Engineer: The site on this target, a LysR family transcriptional regulator from Bacteroidota, features a helix glutamate in a patch rich in lysines. Our binder is an antibody Fv.

The target sequence is MFDFRLKVFDTVAKRLNFTKAANELNITQPAVTKHIKEIELNFNIKLFERNGTKIKLTKAGEILLKYTEEILVMSQMC

The starting design is VH: QVQLQQSGSELVRPGASVKLSCKASGYTFTDYYMHWVKQRPGQGLEWIGTIDPGLDIAYYDEKFKNKATLTVDTSSSTAFMQLSSLTSEDSAVYFCTRMSGPSQESLDIDYWGQGTLVTVSA VL: QAVVTQESALTTSPGETVTLTCRSSTGAITTSDNVNWVQEKPDHFFTGLIGDINNRFPGVPARFSGSLIGHKAALTITGAQTEDESVYFCALITLTNSVFGGGTKLTVL

The predicted pose of the binder on its target:
Amino acid sequence: MFDFRLKVFDTVAKRLNFTKAANELNITQPAVTKHIKEIELNFNIKLFERNGTKIKLTKAGEILLKYTEEILVMSQMC
Amino acid sequence: QVQLQQSGSELVRPGASVKLSCKASGYTFTDYYMHWVKQRPGQGLEWIGTIDPGLDIAYYDEKFKNKATLTVDTSSSTAFMQLSSLTSEDSAVYFCTRMSGPSQESLDIDYWGQGTLVTVSA
Amino acid sequence: QAVVTQESALTTSPGETVTLTCRSSTGAITTSDNVNWVQEKPDHFFTGLIGDINNRFPGVPARFSGSLIGHKAALTITGAQTEDESVYFCALITLTNSVFGGGTKLTVL
């Protein structure tokens, strides 16, 4: 799990905004959505809830965010 | 309307612990994050950490990870910060401030508590 | 970790327009960043002014505006008043990390 999809999740979660994350990562918003969906399918979890333009982290999403920086630092060390 | 009422000043000895409180009113406590910020005299502001009161999940700046513990009591709409192993470097004014989210579109800090002075003295 | 830099002090006069700036050590501040501006009045009285770069909070006078100028965030006071003499902090906000600038002392003479 030391890949770009985790970086995408981290960026979306810290901004609580898919469009801001896409701009930060210099990729399209549909690509951001696709990467998040791949994580969710792979682990059979929901990381975000959407209601119109509004997004919120789920409990699983906040837990993953808490540990994401440690995971990303470890991947950079390899 | 929105108010963050912080506990009174503390005079404590080195090595002790202190627990500061921040009572929220005028809004739904679990709809917003709570930030904690440190200000020493003549110095800027340092972010300590942020807590989601609805999930009881806290995020900390690395410098405060072994210093501060953030908790909440949702039944009283009160956020707490415990500072442990106090030293003179912990003498400061500590603020709680409300951050929009998790139910909001942006992550903004709008309302501030009045601050709690902590003085660590031998 | 980002370092956020502000002018240490600025002086203006009543009725003048003054612009305070906010720069990040990690690069240009863009619309992807969440910049807040906070006013500190005497006795540690903090009030939020601007959220998300340019969104004025309710009750904040219209003379305060936020923007991006080049690679920096900016707080502009159009027609400064004597009561605007304060310390102004900018902050880069994320859910898991917020970084405050050193603050700008604004003097209105």

Analyst: Structures and outcomes here are all computed rather than measured, with each edit's effect inferred from a model of the complex. H: and L: mark the binder's heavy and light chains, and unprefixed residues, such as that glutamate, E62, are the target's. Numbering is sequential along each chain, not by an antibody scheme. Each variant is built on the running best and compared with it.

Engineer: Is L:D52S, in CDR-L2, expected to keep, gain or lose binding?

Analyst: Likely to lose it. The aspartate forms a salt bridge with K20, which a neutral serine cannot replace. The variant has no reliable pose, so that explanation is an inference. The starting design stays.

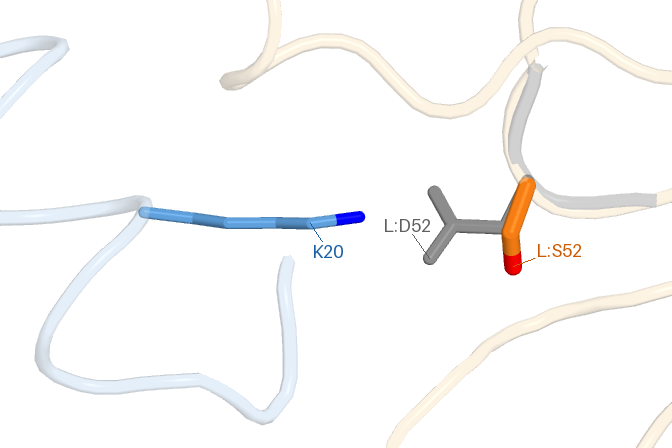
L:D52S overlaid on the earlier pose near K20, with the old side chain gray, the new one orange and target residues blue. The close-ups each come from a single predicted structure, whose polar contacts are dashed; the text follows the consensus of the predictions, so the two can differ.

Engineer: L:D33A, in CDR-L1: good idea or bad?

Analyst: Neither, really; predicted binding holds about steady. The aspartate only grazes R15 and K20, so there seems little to lose, and the alanine makes a backbone hydrogen bond to K20. The edit is not kept.

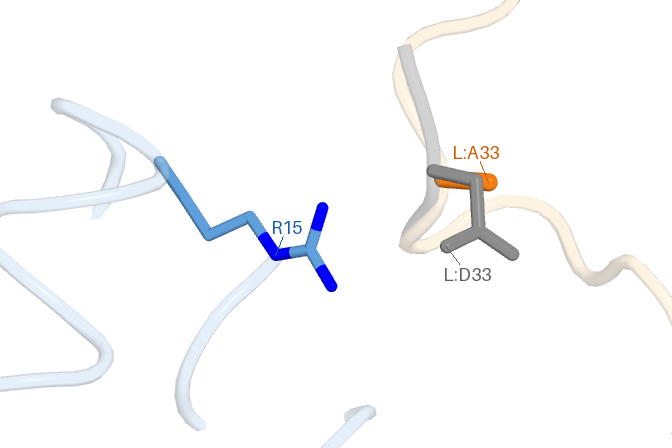
L:D33A beside R15.

Engineer: Would H:D52N + L:S32I leave binding unaffected?

Analyst: No, predicted binding rises, making this the running best. In CDR-H2, H:D52 holds a negative charge close to E62. Asparagine removes that charge and hydrogen-bonds to the glutamate, and H:Y33 now packs there too. In CDR-L1, isoleucine trades the serine's hydrogen bond to the K20 backbone for a backbone bond to R15, and rests against N23 as well as E24. Either edit, or both, could be responsible.

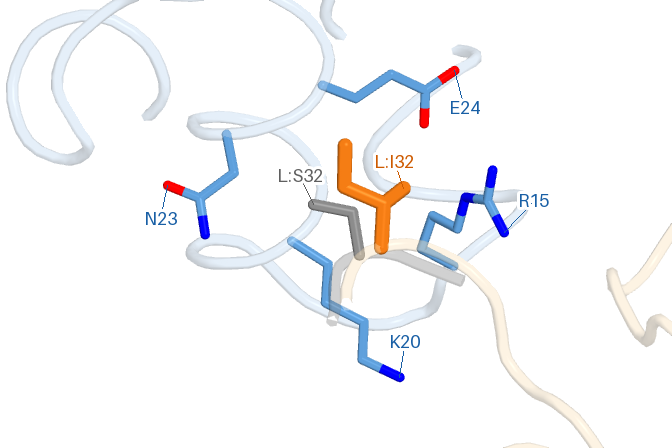
L:S32I with R15, K20, N23 and E24.

Engineer: Is H:Y59D + H:S103I + L:T96D a favourable change?

Analyst: No, the prediction is strongly unfavourable, and no dependable pose emerges. H:Y59 hydrogen-bonds to E62 and lies against L65 and K66, while L:T96, in CDR-L3, contacts L65 and hydrogen-bonds to E69. Aspartates would plausibly repel those glutamates and cover the leucine poorly. H:S103, in CDR-H3, only brushes K54 and K56. I can't apportion the blame, and all three are dropped.

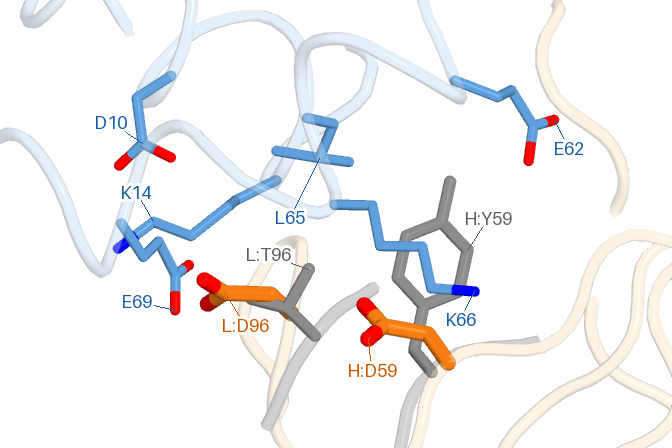
L:T96D and H:Y59D overlaid on the earlier pose near E62, L65, K66 and E69.

Engineer: Should H:L55D + L:N34W keep, gain or lose binding?

Analyst: It is likely to lose a great deal, so we discard it. H:L55 sits against K59 and E62, where aspartate would swap a nonpolar surface for a charge beside the glutamate. L:N34 scarcely reaches R15 and K20, and tryptophan may be too bulky there. With the pose uncertain, both ideas are tentative.

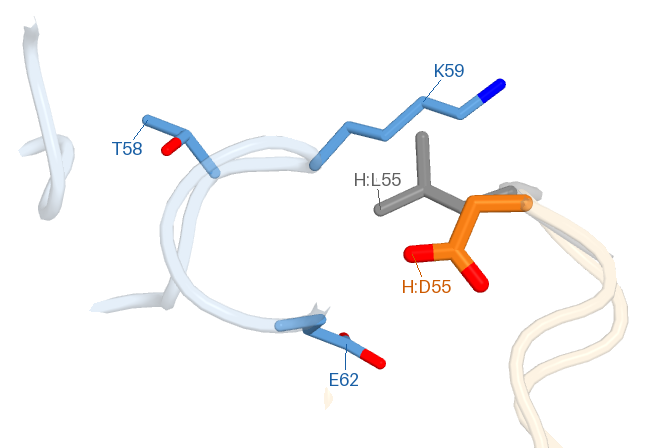
H:L55D near T58, K59 and E62.

Engineer: What about H:E105S + L:N97H, good or bad?

Analyst: Good; predicted affinity rises, and it becomes the running best. The contacts don't explain why. H:E105 just brushes L16, the serine only skims R15, L16, N17 and K54, and neither residue at L:97 touches the target consistently.

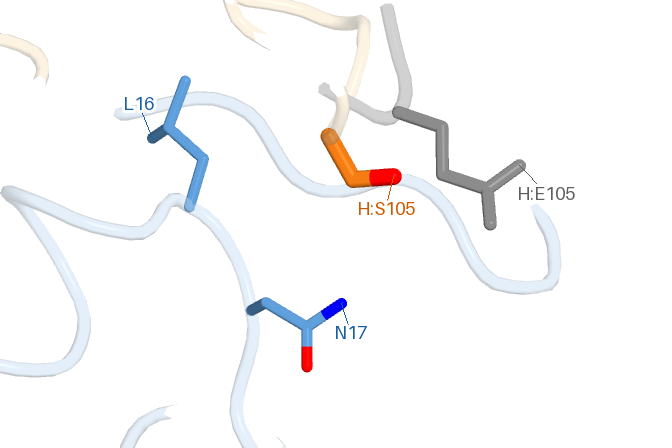
H:E105S near L16 and N17.

Engineer: Is it true that L:D33S would make no difference?

Analyst: No, binding is predicted to drop, so the aspartate stays. In this design it forms a salt bridge with R15, whereas serine only grazes R15 and K20. The neighbouring L:I32 also loses its backbone bond to R15, though L:L95 gains contact with L65. The bridge was absent when alanine was tolerated, so the aspartate's value seems to depend on its surroundings.

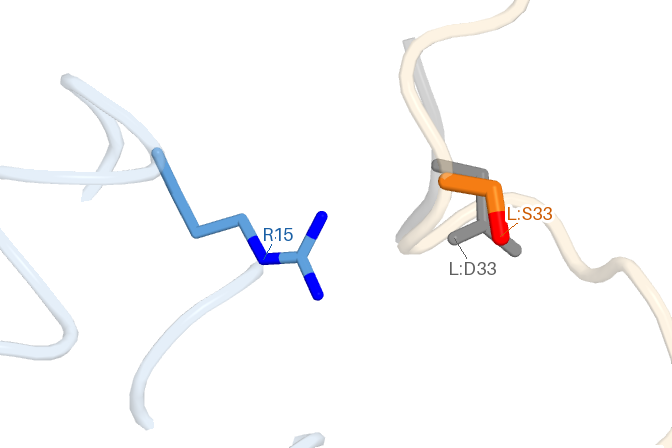
L:D33S beside R15.

Engineer: Could you say whether H:M99F is favourable?

Analyst: Yes, the prediction is favourable, and it is the new running best. Neither side chain makes lasting contact with the target. H:P102 comes against E62, while H:N52 stops packing there and H:Y59 loses its hydrogen bonds to it. Phenylalanine may reshape CDR-H3 from its base, but the contacts give no clear reason for a gain.

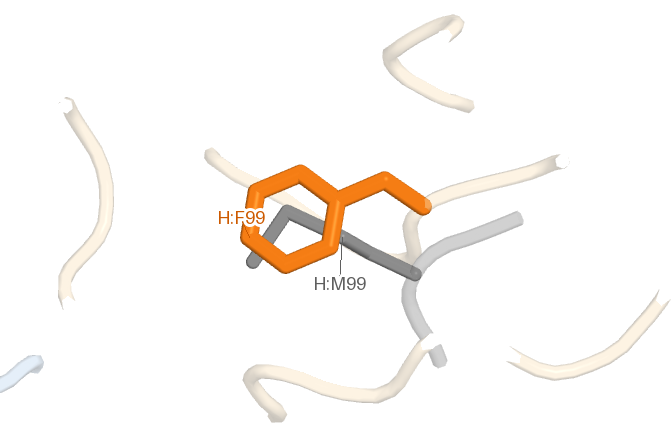
H:M99F, with no target residue near enough to draw.

Engineer: Keep, gain or lose for H:S103I + H:Q104F + H:S105A?

Analyst: A large loss is expected, and the variant is set aside. H:I103 remains peripheral, and H:F104 settles against K54 and K56, closer than the glutamine came. But H:S105 by now hydrogen-bonds to the I55 backbone, and alanine keeps only its contact with K54. H:P102 leaves E62 as H:I57 gains contact there. Perhaps added nonpolar surface cannot make up for polar pairing along this strand.

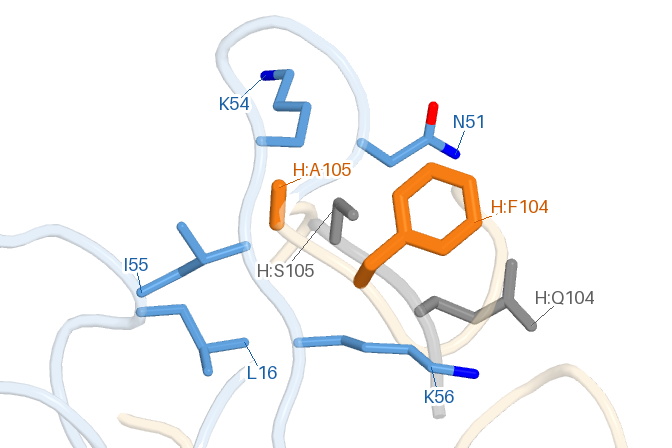
H:S105A and H:Q104F with L16, K54, I55 and K56.

Engineer: Good idea or bad: H:L55F + H:Q104S + L:I32D?

Analyst: Bad; modelled binding falls sharply, and none is kept. H:F55 retains K59 and E62 and adds T58, while H:104 stays marginal. L:D32 hydrogen-bonds to R15 and N23 but gives up the isoleucine's packing against R15 and E24. A negative charge near E24 may be costly, though the edits aren't separated here. Extra hydrogen bonds evidently don't guarantee a better prediction.

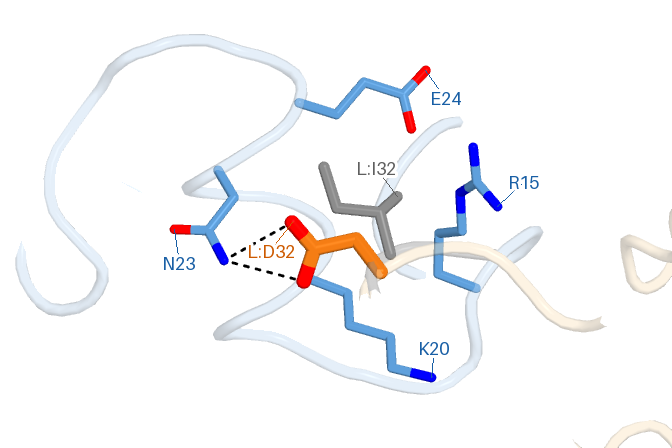
L:I32D with R15, K20, N23 and E24.

Engineer: Does H:G101Y + H:S105Q + L:D33S leave binding as it is?

Analyst: No, it is predicted to rise, and all three enter the running best. H:G101 hardly reaches L16, but tyrosine lies against L16 and K56 and hydrogen-bonds to the L57 backbone, using both ring and polar character. H:Q105 gives up the bond to I55 and spans K54 and K56. L:S33 again forfeits the R15 salt bridge, while L:T31 gains a backbone bond to K20. Since L:D33S hurt on its own, the heavy-chain edits may be outweighing it.

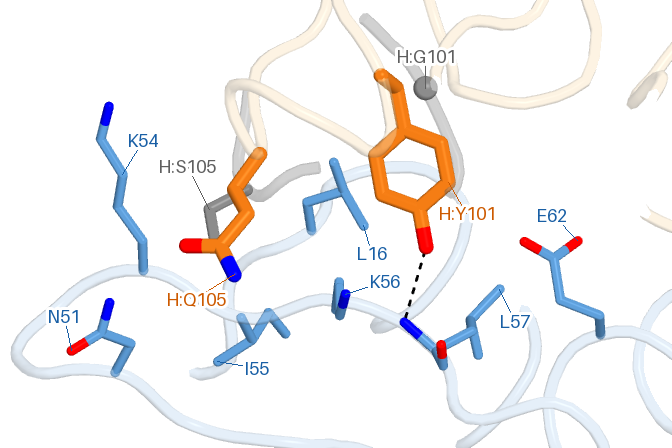
H:S105Q and H:G101Y with L16, K54, K56 and L57.

Engineer: Is H:L55Y + H:L107Q + L:T96N favourable for binding?

Analyst: No, it is predicted to be very unfavourable, and we leave it. The pose shifts. H:Y55 keeps E62 but loses K59, H:Q107 leaves L16 to hydrogen-bond with the K14 backbone, and L:N96 lets go of L65 and E69. L:L95 also stops packing against K14. Losing nonpolar contact with both target leucines is a plausible cause.

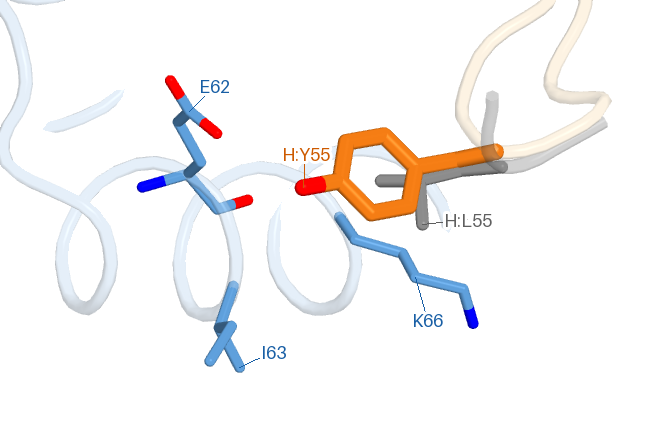
H:L55Y near E62, I63 and K66, with the earlier binder overlaid on the variant's pose.

Engineer: Is H:Y101G expected to keep, gain or lose binding?

Analyst: Likely to lose it, so the tyrosine stays. Glycine makes no stable contact, leaving L16, K56 and the L57 backbone without this partner. Because the edit stands alone, it supports a real contribution from the tyrosine in the model.

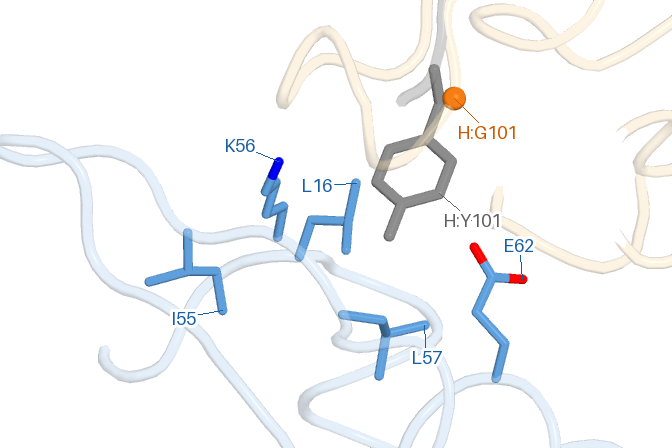
H:Y101G with L16, K56 and L57.

Engineer: And L:I32D by itself, good or bad?

Analyst: Bad; predicted binding drops steeply, and the isoleucine stays. It packs against R15 and N23, whereas aspartate contacts K20 instead, with a backbone hydrogen bond. L:T31 loses its own bond to K20, and across the interface H:Y33 loses packing with E62 and H:I57 with I63. Despite the positive charges nearby, this spot seems to suit a nonpolar side chain better than an acid.

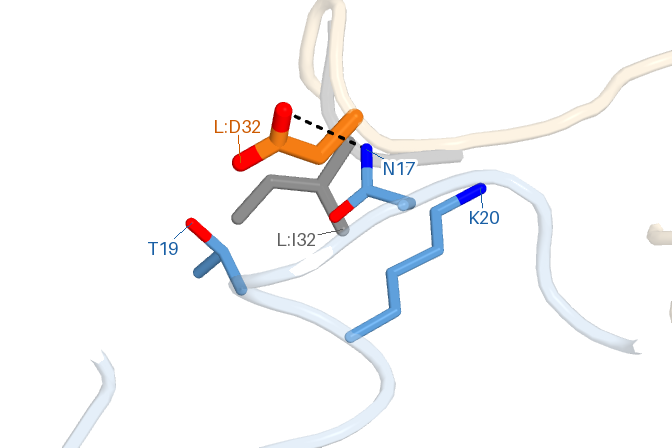
L:I32D near N17, T19 and K20, with the earlier binder overlaid on the variant's pose.

Engineer: Would binding be unaffected by H:I57T + H:S106G + H:L107K?

Analyst: No, a large drop is predicted, with a different pose, so it is not carried forward. H:I57 lies across E62, I63 and K66; threonine instead touches K59 and hydrogen-bonds to E62. H:106 loses its faint touch on L16, and H:K107 finds no steady partner where leucine met L16. Smaller or charged side chains probably serve these nonpolar contacts poorly, and glycine may loosen the loop.

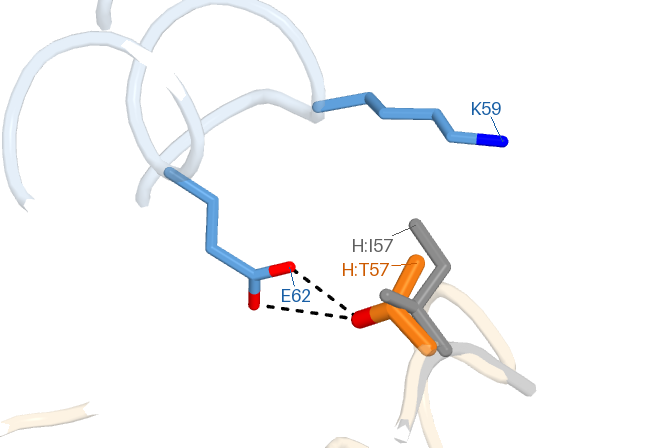
H:I57T near K59 and E62, with the earlier binder overlaid on the variant's pose.

Engineer: Would you call H:A58S + H:Y59A favourable?

Analyst: No, it is heavily unfavourable in the model, with no trustworthy pose, and is dropped. H:A58 bonds to K66 through its backbone, which serine could in principle preserve. H:Y59 covers L65, K66 and E69 and hydrogen-bonds to the K66 backbone. Removing that ring is the likelier cause, though it is never changed alone.

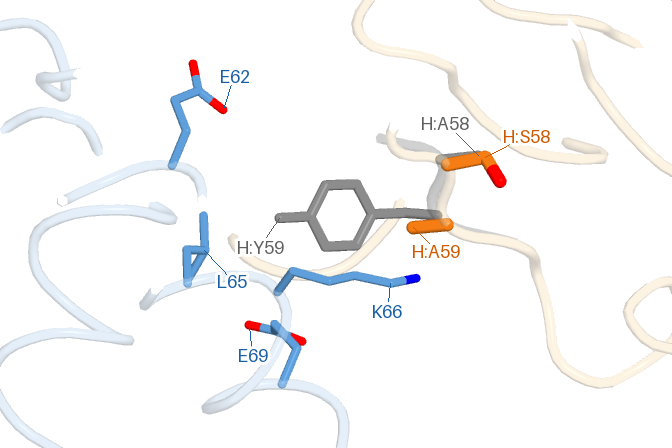
H:Y59A and H:A58S overlaid on the earlier pose near E62, L65, K66 and E69.

Engineer: Does L:I32E + L:L95W look set to keep, gain or lose binding?

Analyst: Likely to lose heavily, and the running best stands. L:L95 fits against A13 and K14 and shares a backbone-to-backbone hydrogen bond with K14, which a bulky tryptophan might disturb. L:I32E again puts an acid where isoleucine meets R15 and N23. The model cannot place this variant with confidence, so both explanations are conjecture.

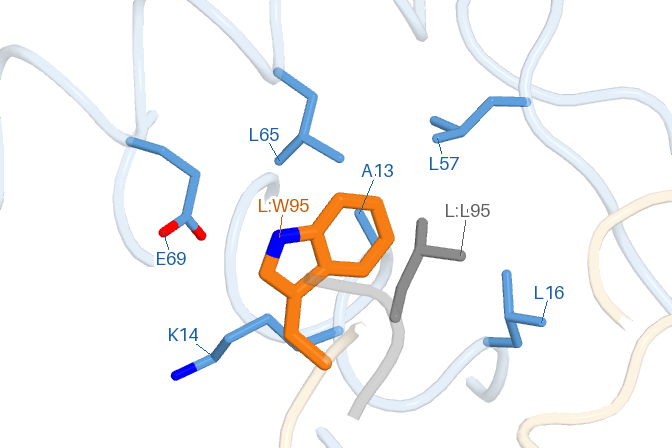
L:L95W overlaid on the earlier pose near A13, K14, L16 and L65.

Engineer: Which design is best overall?

Analyst: The one carrying H:D52N + H:M99F + H:G101Y + H:E105Q + L:S32I + L:D33S + L:N97H. It is predicted to bind far better than the start, with a confidently modelled interface.

Its sequence is VH: QVQLQQSGSELVRPGASVKLSCKASGYTFTDYYMHWVKQRPGQGLEWIGTINPGLDIAYYDEKFKNKATLTVDTSSSTAFMQLSSLTSEDSAVYFCTRFSYPSQQSLDIDYWGQGTLVTVSA VL: QAVVTQESALTTSPGETVTLTCRSSTGAITTISNVNWVQEKPDHFFTGLIGDINNRFPGVPARFSGSLIGHKAALTITGAQTEDESVYFCALITLTHSVFGGGTKLTVL

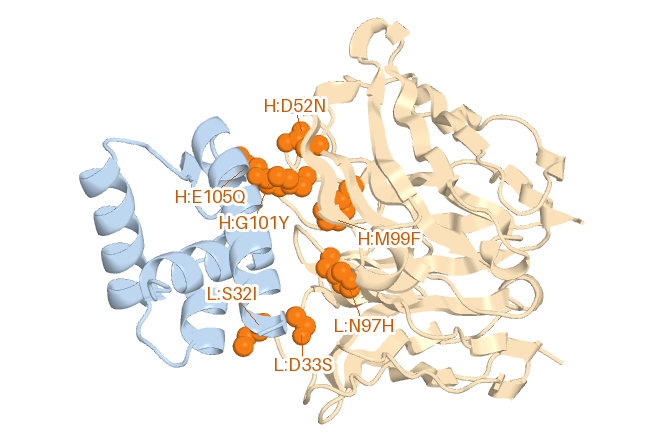
The final complex, with the target pale blue, the binder pale orange and side chains that differ from the start as orange spheres.

Engineer: So what does this target want from a binder?

Analyst: Around E62, the predictions favour neutral hydrogen-bonding partners, H:N52 and H:Y33. Along that helix they favour nonpolar cover from H:L55 and H:I57, with the ring of H:Y59 and the small L:T96 against L65 and E69. Near L16 and the strand, they favour tyrosine at H:101 and leucine at H:107, with a neutral polar residue at H:105. On the light-chain side, they favour an acid at L:52 for K20, isoleucine at L:32 and leucine at L:95, whose backbone pairs with K14.

The support is firmest for H:Y101, L:I32 and L:D52, each changed alone, and H:F99 helps without a direct contact. The other preferences rest on contacts and combined edits. The predictions argue against acids at L:32 or near E62 and E69, against trading nonpolar contacts for polar ones, and against adding bulk at H:55 or L:95. The site's many lysines do not make negative charge welcome everywhere.